The target was a polyisoprenoid-binding protein from Gammaproteobacteria.

Target sequence: MKKLIAAAILAAAAPLVSAADYTFDKVHTQILFSVSHMGFSNSNGAFVDFDGSFSFDEKDYSKSKVEVTIDTKSIDMNDATWNDHMMSEKWFNVAKFPTMMFKSKSVKKTGDKMFDVMGDLTLKGVTKSVTLKTKLNKVGTQMGKEKAGFSATATIDRTTFGMDTFAPMIGAEIPIRIEVEGVKK

Starting minibinder sequence: DDDEDDDEADIRVFRELIQAMREYLAEDDDGDDRDRRRRRRLRRLLRRLERIDRAGEEAVIRFVRRNADYFDQFLDFFGVQDEAYRRRRRRRRQ

Predicted complex (target, then binder):
């Protein structure tokens, strides 16, 4: 009966299936940031093309994880000239770095429906730890599918990724705001 | 004659960048340590540009032409109106 014991061990080793897997609702998921223009104003930007998945455990946030790949040429500063410059070598250098990536390392509850997602952001080939301060907005059903909604914020220093052109006149600190809707698999 | 106009445009955009840095650095420091470090870095760059300016117009023109994409972005990101420089850049790209 050695085969039955081995099968039972493998079945018991799959408790991670209890965390729900989600795909992104790309219409209702936004990756936003802003950059100071000499202190006069904050210019808003977005990345409109990305892919990835996440798992979320409402009972134990620490079992959750996320992986996102962002198409760097999808940057949208709402200005064609700014978009072209952002794609260039001194900025995102999309010819050499077509993607940037975030991969979670740990998730820690910080309050009721509040948690930190700590992970690695790889941007222009440089990897730095970033914490997403995240709020669970809702878990519910839409059109027979379970959905989960989140809001998250972070701040990065673009100069630590080798993107220091005109800093700090064009701001070095980049506030990030993320809105997520996920659809359960 | 066209070469003289190009040289004048290069010198002008270089000095516009210096002016922008001086105006930014003349504003009050808000006391944040990270901001102070970033402003120190900007001051070091400004001092380097000022040394190039003192070295003469040929040094300035050479610097601008070696860094042409940077000055294109400076004009666009800072809203600096210099159509003579932009026309020179369009000609050299083509």
């Amino acid at each position: 009966m050695k085969k039955l014991i081995a099968a039972a061990i493998l079945a018991a080793a799959a408790p991670l299936v209890s965390a729900a897997d989600y795909t992104f609702d790309k219409v209702h998921t936004q990756i936003l940031f802003s950059v100071s223009h000499m202190g006069f104003s904050n210019s808003n930007g977005a990345f409109v093309d990305f892919d990835g998945s996440f798992s979320f455990d409402e009972k134990d946030y620490s079992k959750s994880k996320v992986e996102v790949t962002i198409d760097t040429k999808s940057i949208d500063m709402n200005d064609a000239t700014w978009n072209d410059h952002m794609m260039s070598e001194k900025w995102f250098n999309v010819a050499k770095f077509p993607t940037m990536m975030f991969k979670s390392k740990s998730v820690k509850k910080t309050g009721d429906k509040m948690f930190d997602v700590m992970g690695d952001l790889t941007l222009k080939g440089v990897t730095k730890s970033v914490t997403l301060k995240t709020k669970l907005n809702k878990v519910g059903t839409q059109m027979g599918k379970e959905k989960a909604g989140f809001s998250a914020t972070a701040t990065i220093d673009r100069t630590t990724f080798g993107m220091d052109t005109f800093a700090p006149m064009i701001g070095a600190e980049i506030p990030i705001r993320i809105e997520v809707e996920g659809v359960k698999k | 004659d066209d070469d003289e106009d190009d040289d004048e445009a290069d010198i002008r955009v270089f000095r516009e960048l210096i002016q922008a840095m001086r105006e930014y650095l003349a504003e009050d420091d808000d006391g944040d340590d990270r901001d102070r470090r970033r402003r120190r870095r900007l001051r070091r760059l400004l001092r380097r540009l000022e040394r190039i300016d003192r070295a003469g117009e040929e040094a300035v023109i050479r610097f601008v032409r070696r860094n042409a994409d940077y000055f294109d972005q400076f004009l666009d990101f800072f809203g600096v109106q210099d159509e003579a420089y932009r026309r020179r850049r369009r000609r050299r790209r083509q």

Every structure and binding outcome described here was predicted by computation rather than measured.

The first step, A20I/Y24F/R34V, increased predicted affinity and was kept. In binder helix 1, Ile20 rested against target Met38, which alanine had only grazed, and Phe24 added the same methionine to the tyrosine's contacts with target Pro168 and Met169. In helix 2, Val34 and the unedited Arg38 were left without salt bridges to target Glu173. Fuller hydrophobic coverage may have outweighed that loss, though no single edit could be credited.

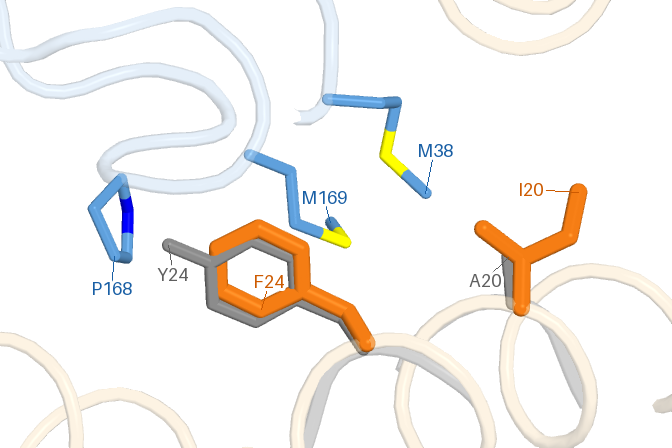
Y24F and A20I, with old side chains in gray, new ones in orange, and target Met38, Pro168 and Met169 in blue. The close-ups each come from a single predicted structure, whose polar contacts are dashed; the text counts only contacts that most of the models share.

With I20S/L42F/D76R, predicted binding was far weaker, and the edits were dropped. Binder Ser20 scarcely reached target Met38, while Phe42 added target Ala167. In helix 4, Arg76 formed a salt bridge with target Asp79 but lacked the aspartate's hydrogen bond to target His85. The new contacts apparently could not compensate for those surrendered.

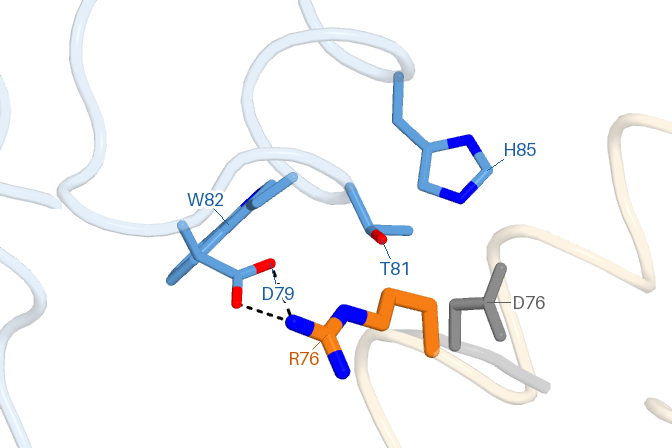
D76R beside target Asp79, Thr81, Trp82 and His85.

D76N/F77S/F78I was predicted to bind far worse and was discarded. Binder Phe77 had lain against target Trp82, His85, Met86, Trp91 and Phe166; serine retained only Trp82 and a backbone hydrogen bond to target His37. Binder Asn76 lost the hydrogen bond to His85, whereas Ile78 kept the phenylalanine's partners. Vacating a largely aromatic pocket was a likely cost.

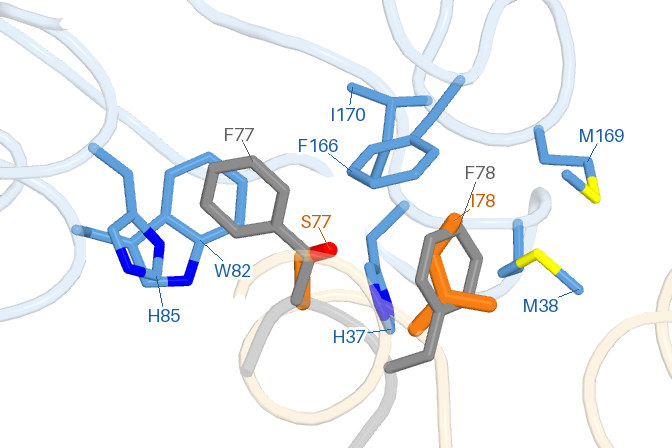
F77S and F78I among target His37, Met38, Trp82, Phe166 and Ile170.

R41E/F77Y/F78L sharply decreased predicted affinity and was set aside. Binder Tyr77 touched target His37, Trp82 and Ile170 but left His85, Met86, Trp91 and Phe166, perhaps because its hydroxyl fitted poorly there. Binder Leu78 also lost target Phe166, while position 41 had no stable contact before or after.

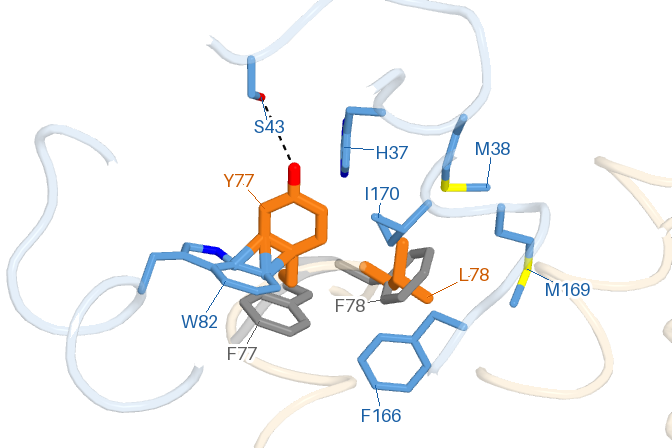
F77Y and F78L with target His37, Met38, Trp82, Phe166 and Ile170.

The next step, R38S, made predicted binding stronger and was carried forward. Binder Arg38 had formed a salt bridge with target Asp157 and touched Pro168 and Ala172. Serine sat against target Ala167 and Pro168, and binder Val34 now met Asp157 and Ala172. A small side chain probably let helix 2 settle closer, a benefit that survived both the lost salt bridge and the approach of binder Asp32 to the similarly charged target Glu173.

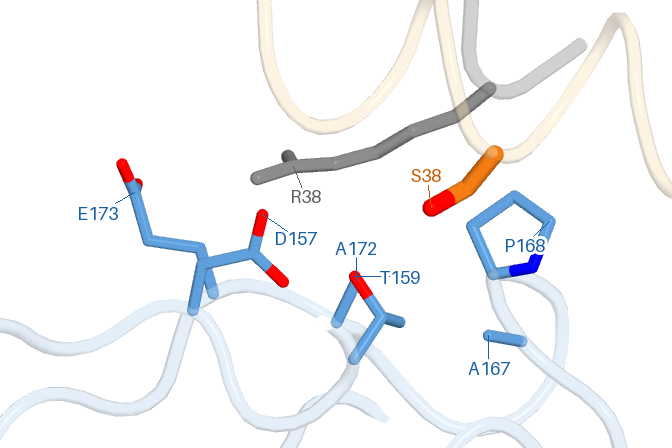
R38S near target Asp157, Ala167, Pro168 and Ala172.

Q81E left predicted affinity essentially unchanged and was not adopted. Neither glutamine nor glutamate at this binder loop position made a lasting contact with the target, which may explain why the added charge mattered little.

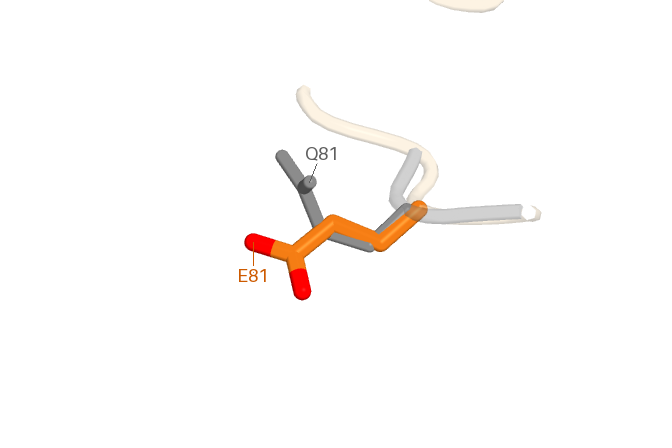
Q81E, with no target residue near enough to be drawn.

After F24M/S38Q/F77M, the binder was predicted to bind worse, so the best design so far stood. Binder Met24 kept target Met169 but lost Met38 and Pro168. Binder Gln38 lost target Ala167, and Val34 parted from target Asp157 and Ala172. Binder Met77 held most of the phenylalanine's contacts, exchanging target Met86 for Ile170. Looser packing by helices 1 and 2 offered one explanation.

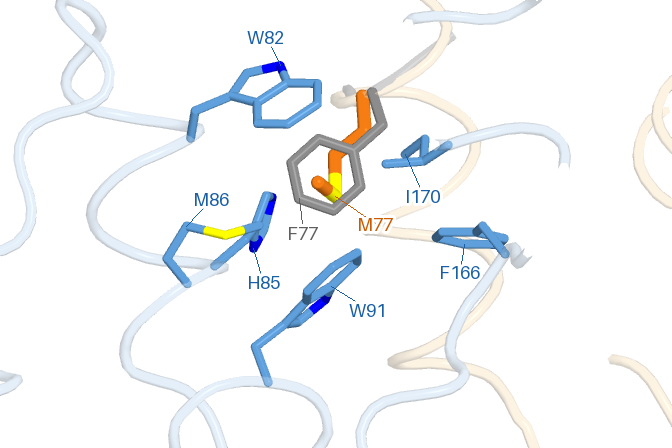
F77M among target Trp82, His85, Met86, Trp91, Phe166 and Ile170.

Predicted affinity increased with D29G/L75V/F77M, and all three edits were retained. Binder Met77 again traded target Met86 for Ile170, its flexible, nonpolar chain still reaching Trp82, His85, Trp91 and Phe166. Binder positions 29, in a loop, and 75, in helix 4, had no persistent target contact in either form. Methionine thus appeared compatible with the pocket, but the contacts did not reveal which edit produced the gain.

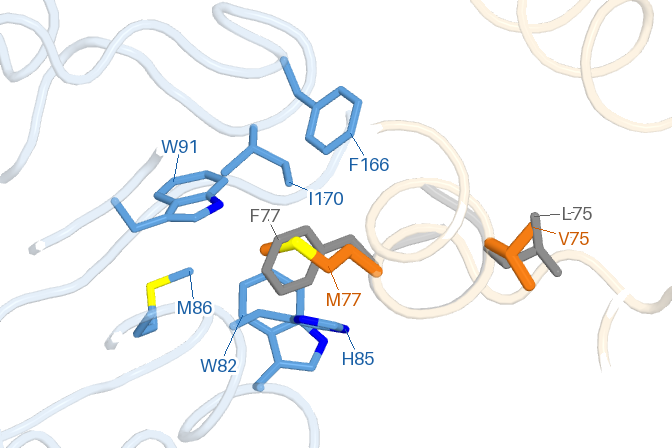
F77M and L75V with target Trp82, His85, Met86, Trp91, Phe166 and Ile170.

F24W/R37P/Q73A gave weaker predicted binding and was not kept. Binder Trp24 preserved the phenylalanine's contacts, but Ala73 could not replace the glutamine's hydrogen bonds to target Ser88 and Trp91. Binder Pro37 removed a salt bridge to target Asp157 and, lacking a backbone amide hydrogen, may also have strained helix 2.

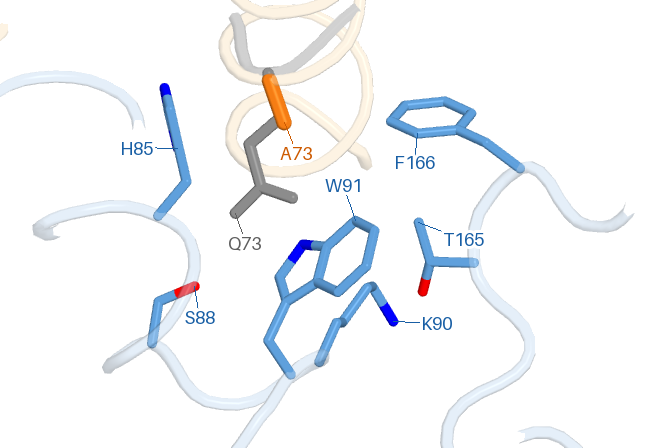
Q73A beside target His85, Ser88, Trp91 and Phe166.

The design carrying Y70W/F74M/M77V was predicted to bind worse and went no further. Binder Trp70 lost target Thr165, while Met74 still touched target Phe166. Binder Val77 no longer met target His85 or Trp91, suggesting that a short, branched side chain could not span the pocket.

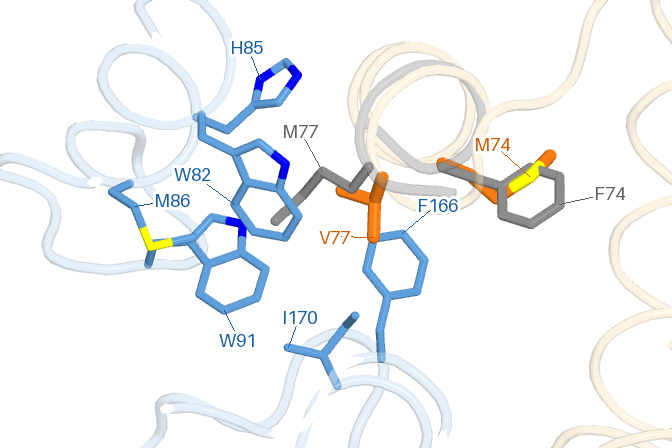
M77V and F74M with target Trp82, His85, Trp91, Phe166 and Ile170.

I20T/R39E/M77R decreased predicted affinity and was dropped. Binder Thr20 still met target Met38, and Glu39, like the arginine before it, only brushed target Pro168. Binder Arg77 lost target His85, Trp91 and Phe166. It had ample length, but its charge probably suited these largely nonpolar surroundings poorly.

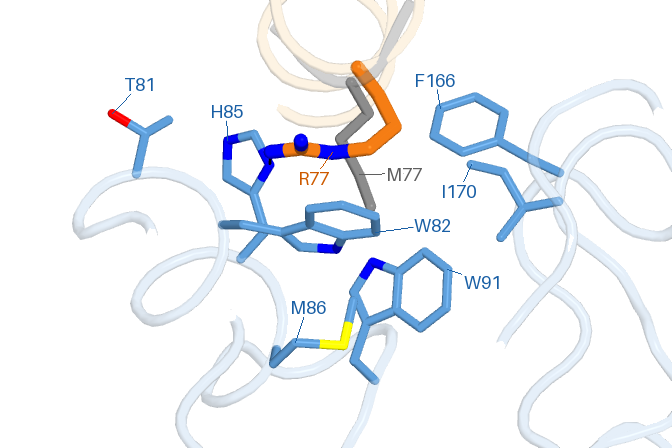
M77R among target Trp82, His85, Trp91, Phe166 and Ile170.

With V34N/D76L/M77I, predicted binding became much weaker, and the best design so far was unchanged. Binder Asn34 made only glancing contact with target Asp157, and Leu76 could not hydrogen-bond to target His85. Binder Ile77 lost target Trp82, His85 and Trp91, another hint that hydrophobicity alone was insufficient there.

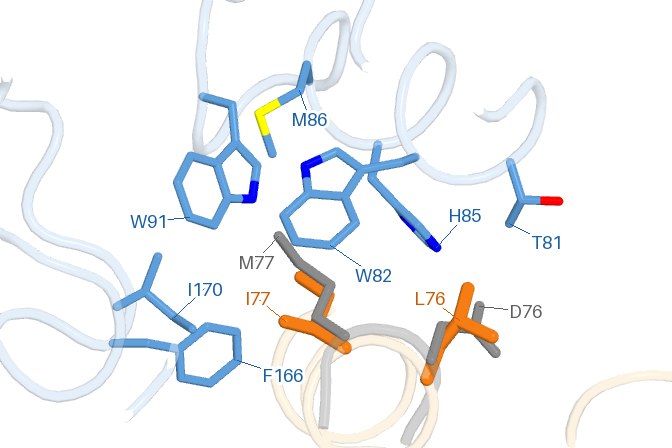
M77I and D76L near target Thr81, Trp82, His85, Trp91 and Phe166.

F24V/D32K/D35M was predicted to bind about as well as the best design so far and was not taken up. Binder Val24 lost target Pro168, which binder Met35 picked up, and Lys32 replaced the like-charge pairing with target Glu173 by a salt bridge. These gains may have offset the missing aromatic ring.

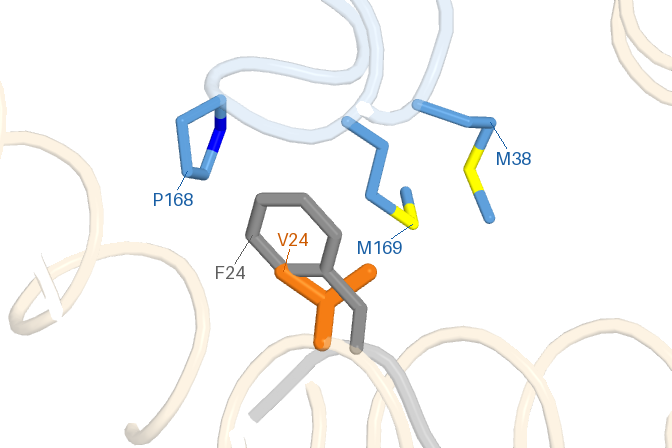
F24V beside target Met38, Pro168 and Met169.

The step F24L/D35A/Q73M brought a large decrease in predicted affinity and was discarded. Binder Leu24 lost target Met38, and Ala35 gave up a marginal contact with target Pro168. Binder Met73 lay against target His85, Lys90, Trp91 and Phe166 but made neither of the glutamine's hydrogen bonds, while binder Tyr70 lost target Lys90 and Thr165. Nonpolar contact seemed a poor substitute for those polar links.

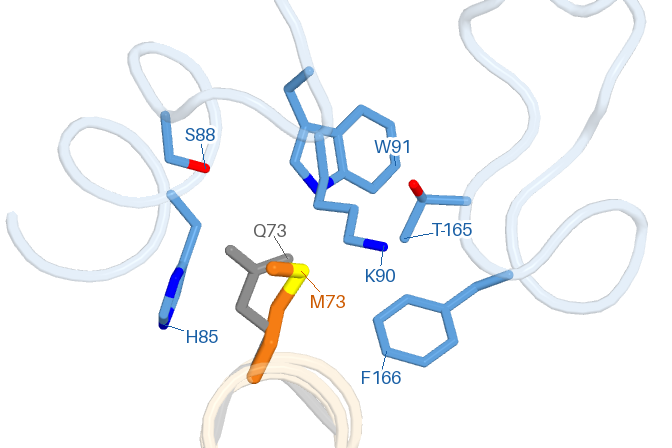
Q73M with target His85, Ser88, Lys90, Trp91 and Phe166.

M21I/F24R/D32L was predicted to bind far worse and was set aside. Binder Ile21 kept target Met169, and Leu32 removed the like charge near target Glu173. Binder Arg24, however, lost target Met38 and Pro168, and Val34 left target Asp157. Since valine at 24 had been tolerated in another combination, placing a charge on this hydrophobic patch may have cost more than losing the ring.

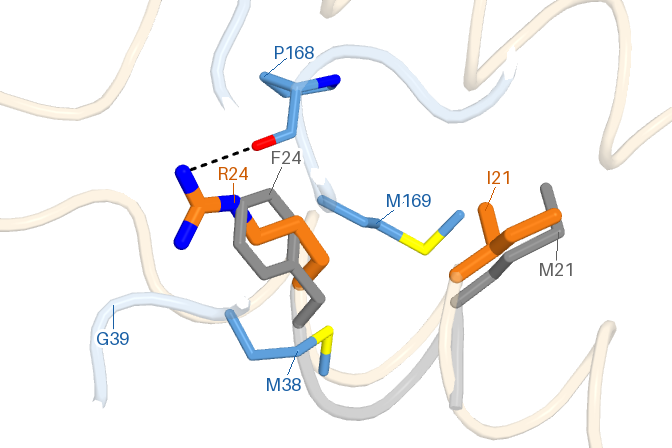
F24R and M21I near target Met38, Gly39, Pro168 and Met169.

The best design overall came from the eighth step. It carried A20I/Y24F/D29G/R34V/R38S/L75V/F77M and was predicted to bind far better than the starting design, with a confidently modelled interface.

Final sequence: DDDEDDDEADIRVFRELIQIMREFLAEDGDGDDVDRRSRRRLRRLLRRLERIDRAGEEAVIRFVRRNADYFDQFVDMFGVQDEAYRRRRRRRRQ

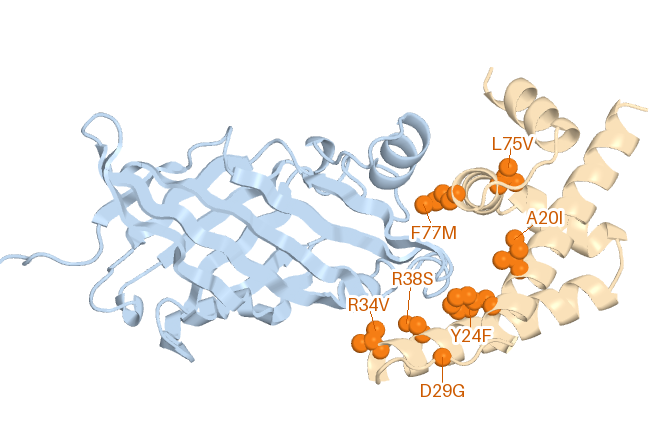
The whole final complex, with the target in pale blue, the binder in pale orange and side chains that differ from the start as orange spheres.

Against this target, the predictions favored nonpolar coverage of two neighboring surfaces. Binder Ile20, Met21, Phe24 and Leu42 covered the patch of target Met38, Pro168 and Met169. In helix 4, Tyr70, Phe74 and Phe78 gathered around target Phe166, while methionine or phenylalanine at 77 reached across to target Trp82, His85 and Trp91. Alongside these, the favored polar links joined binder Gln73 to target Ser88 and Trp91, binder Asp76 to target His85, and binder Arg37 to target Asp157. A small serine at binder position 38 was the only improvement isolated by a single edit.

The features to avoid were inferred from combined edits and were therefore less certain: short, β-branched, hydroxyl-bearing or charged side chains at binder position 77, polar ones at 20, a charge at 24, and loss of hydrogen bonding at 73 or 76. Overall, the predictions favored close packing and these hydrogen bonds over additional salt bridges.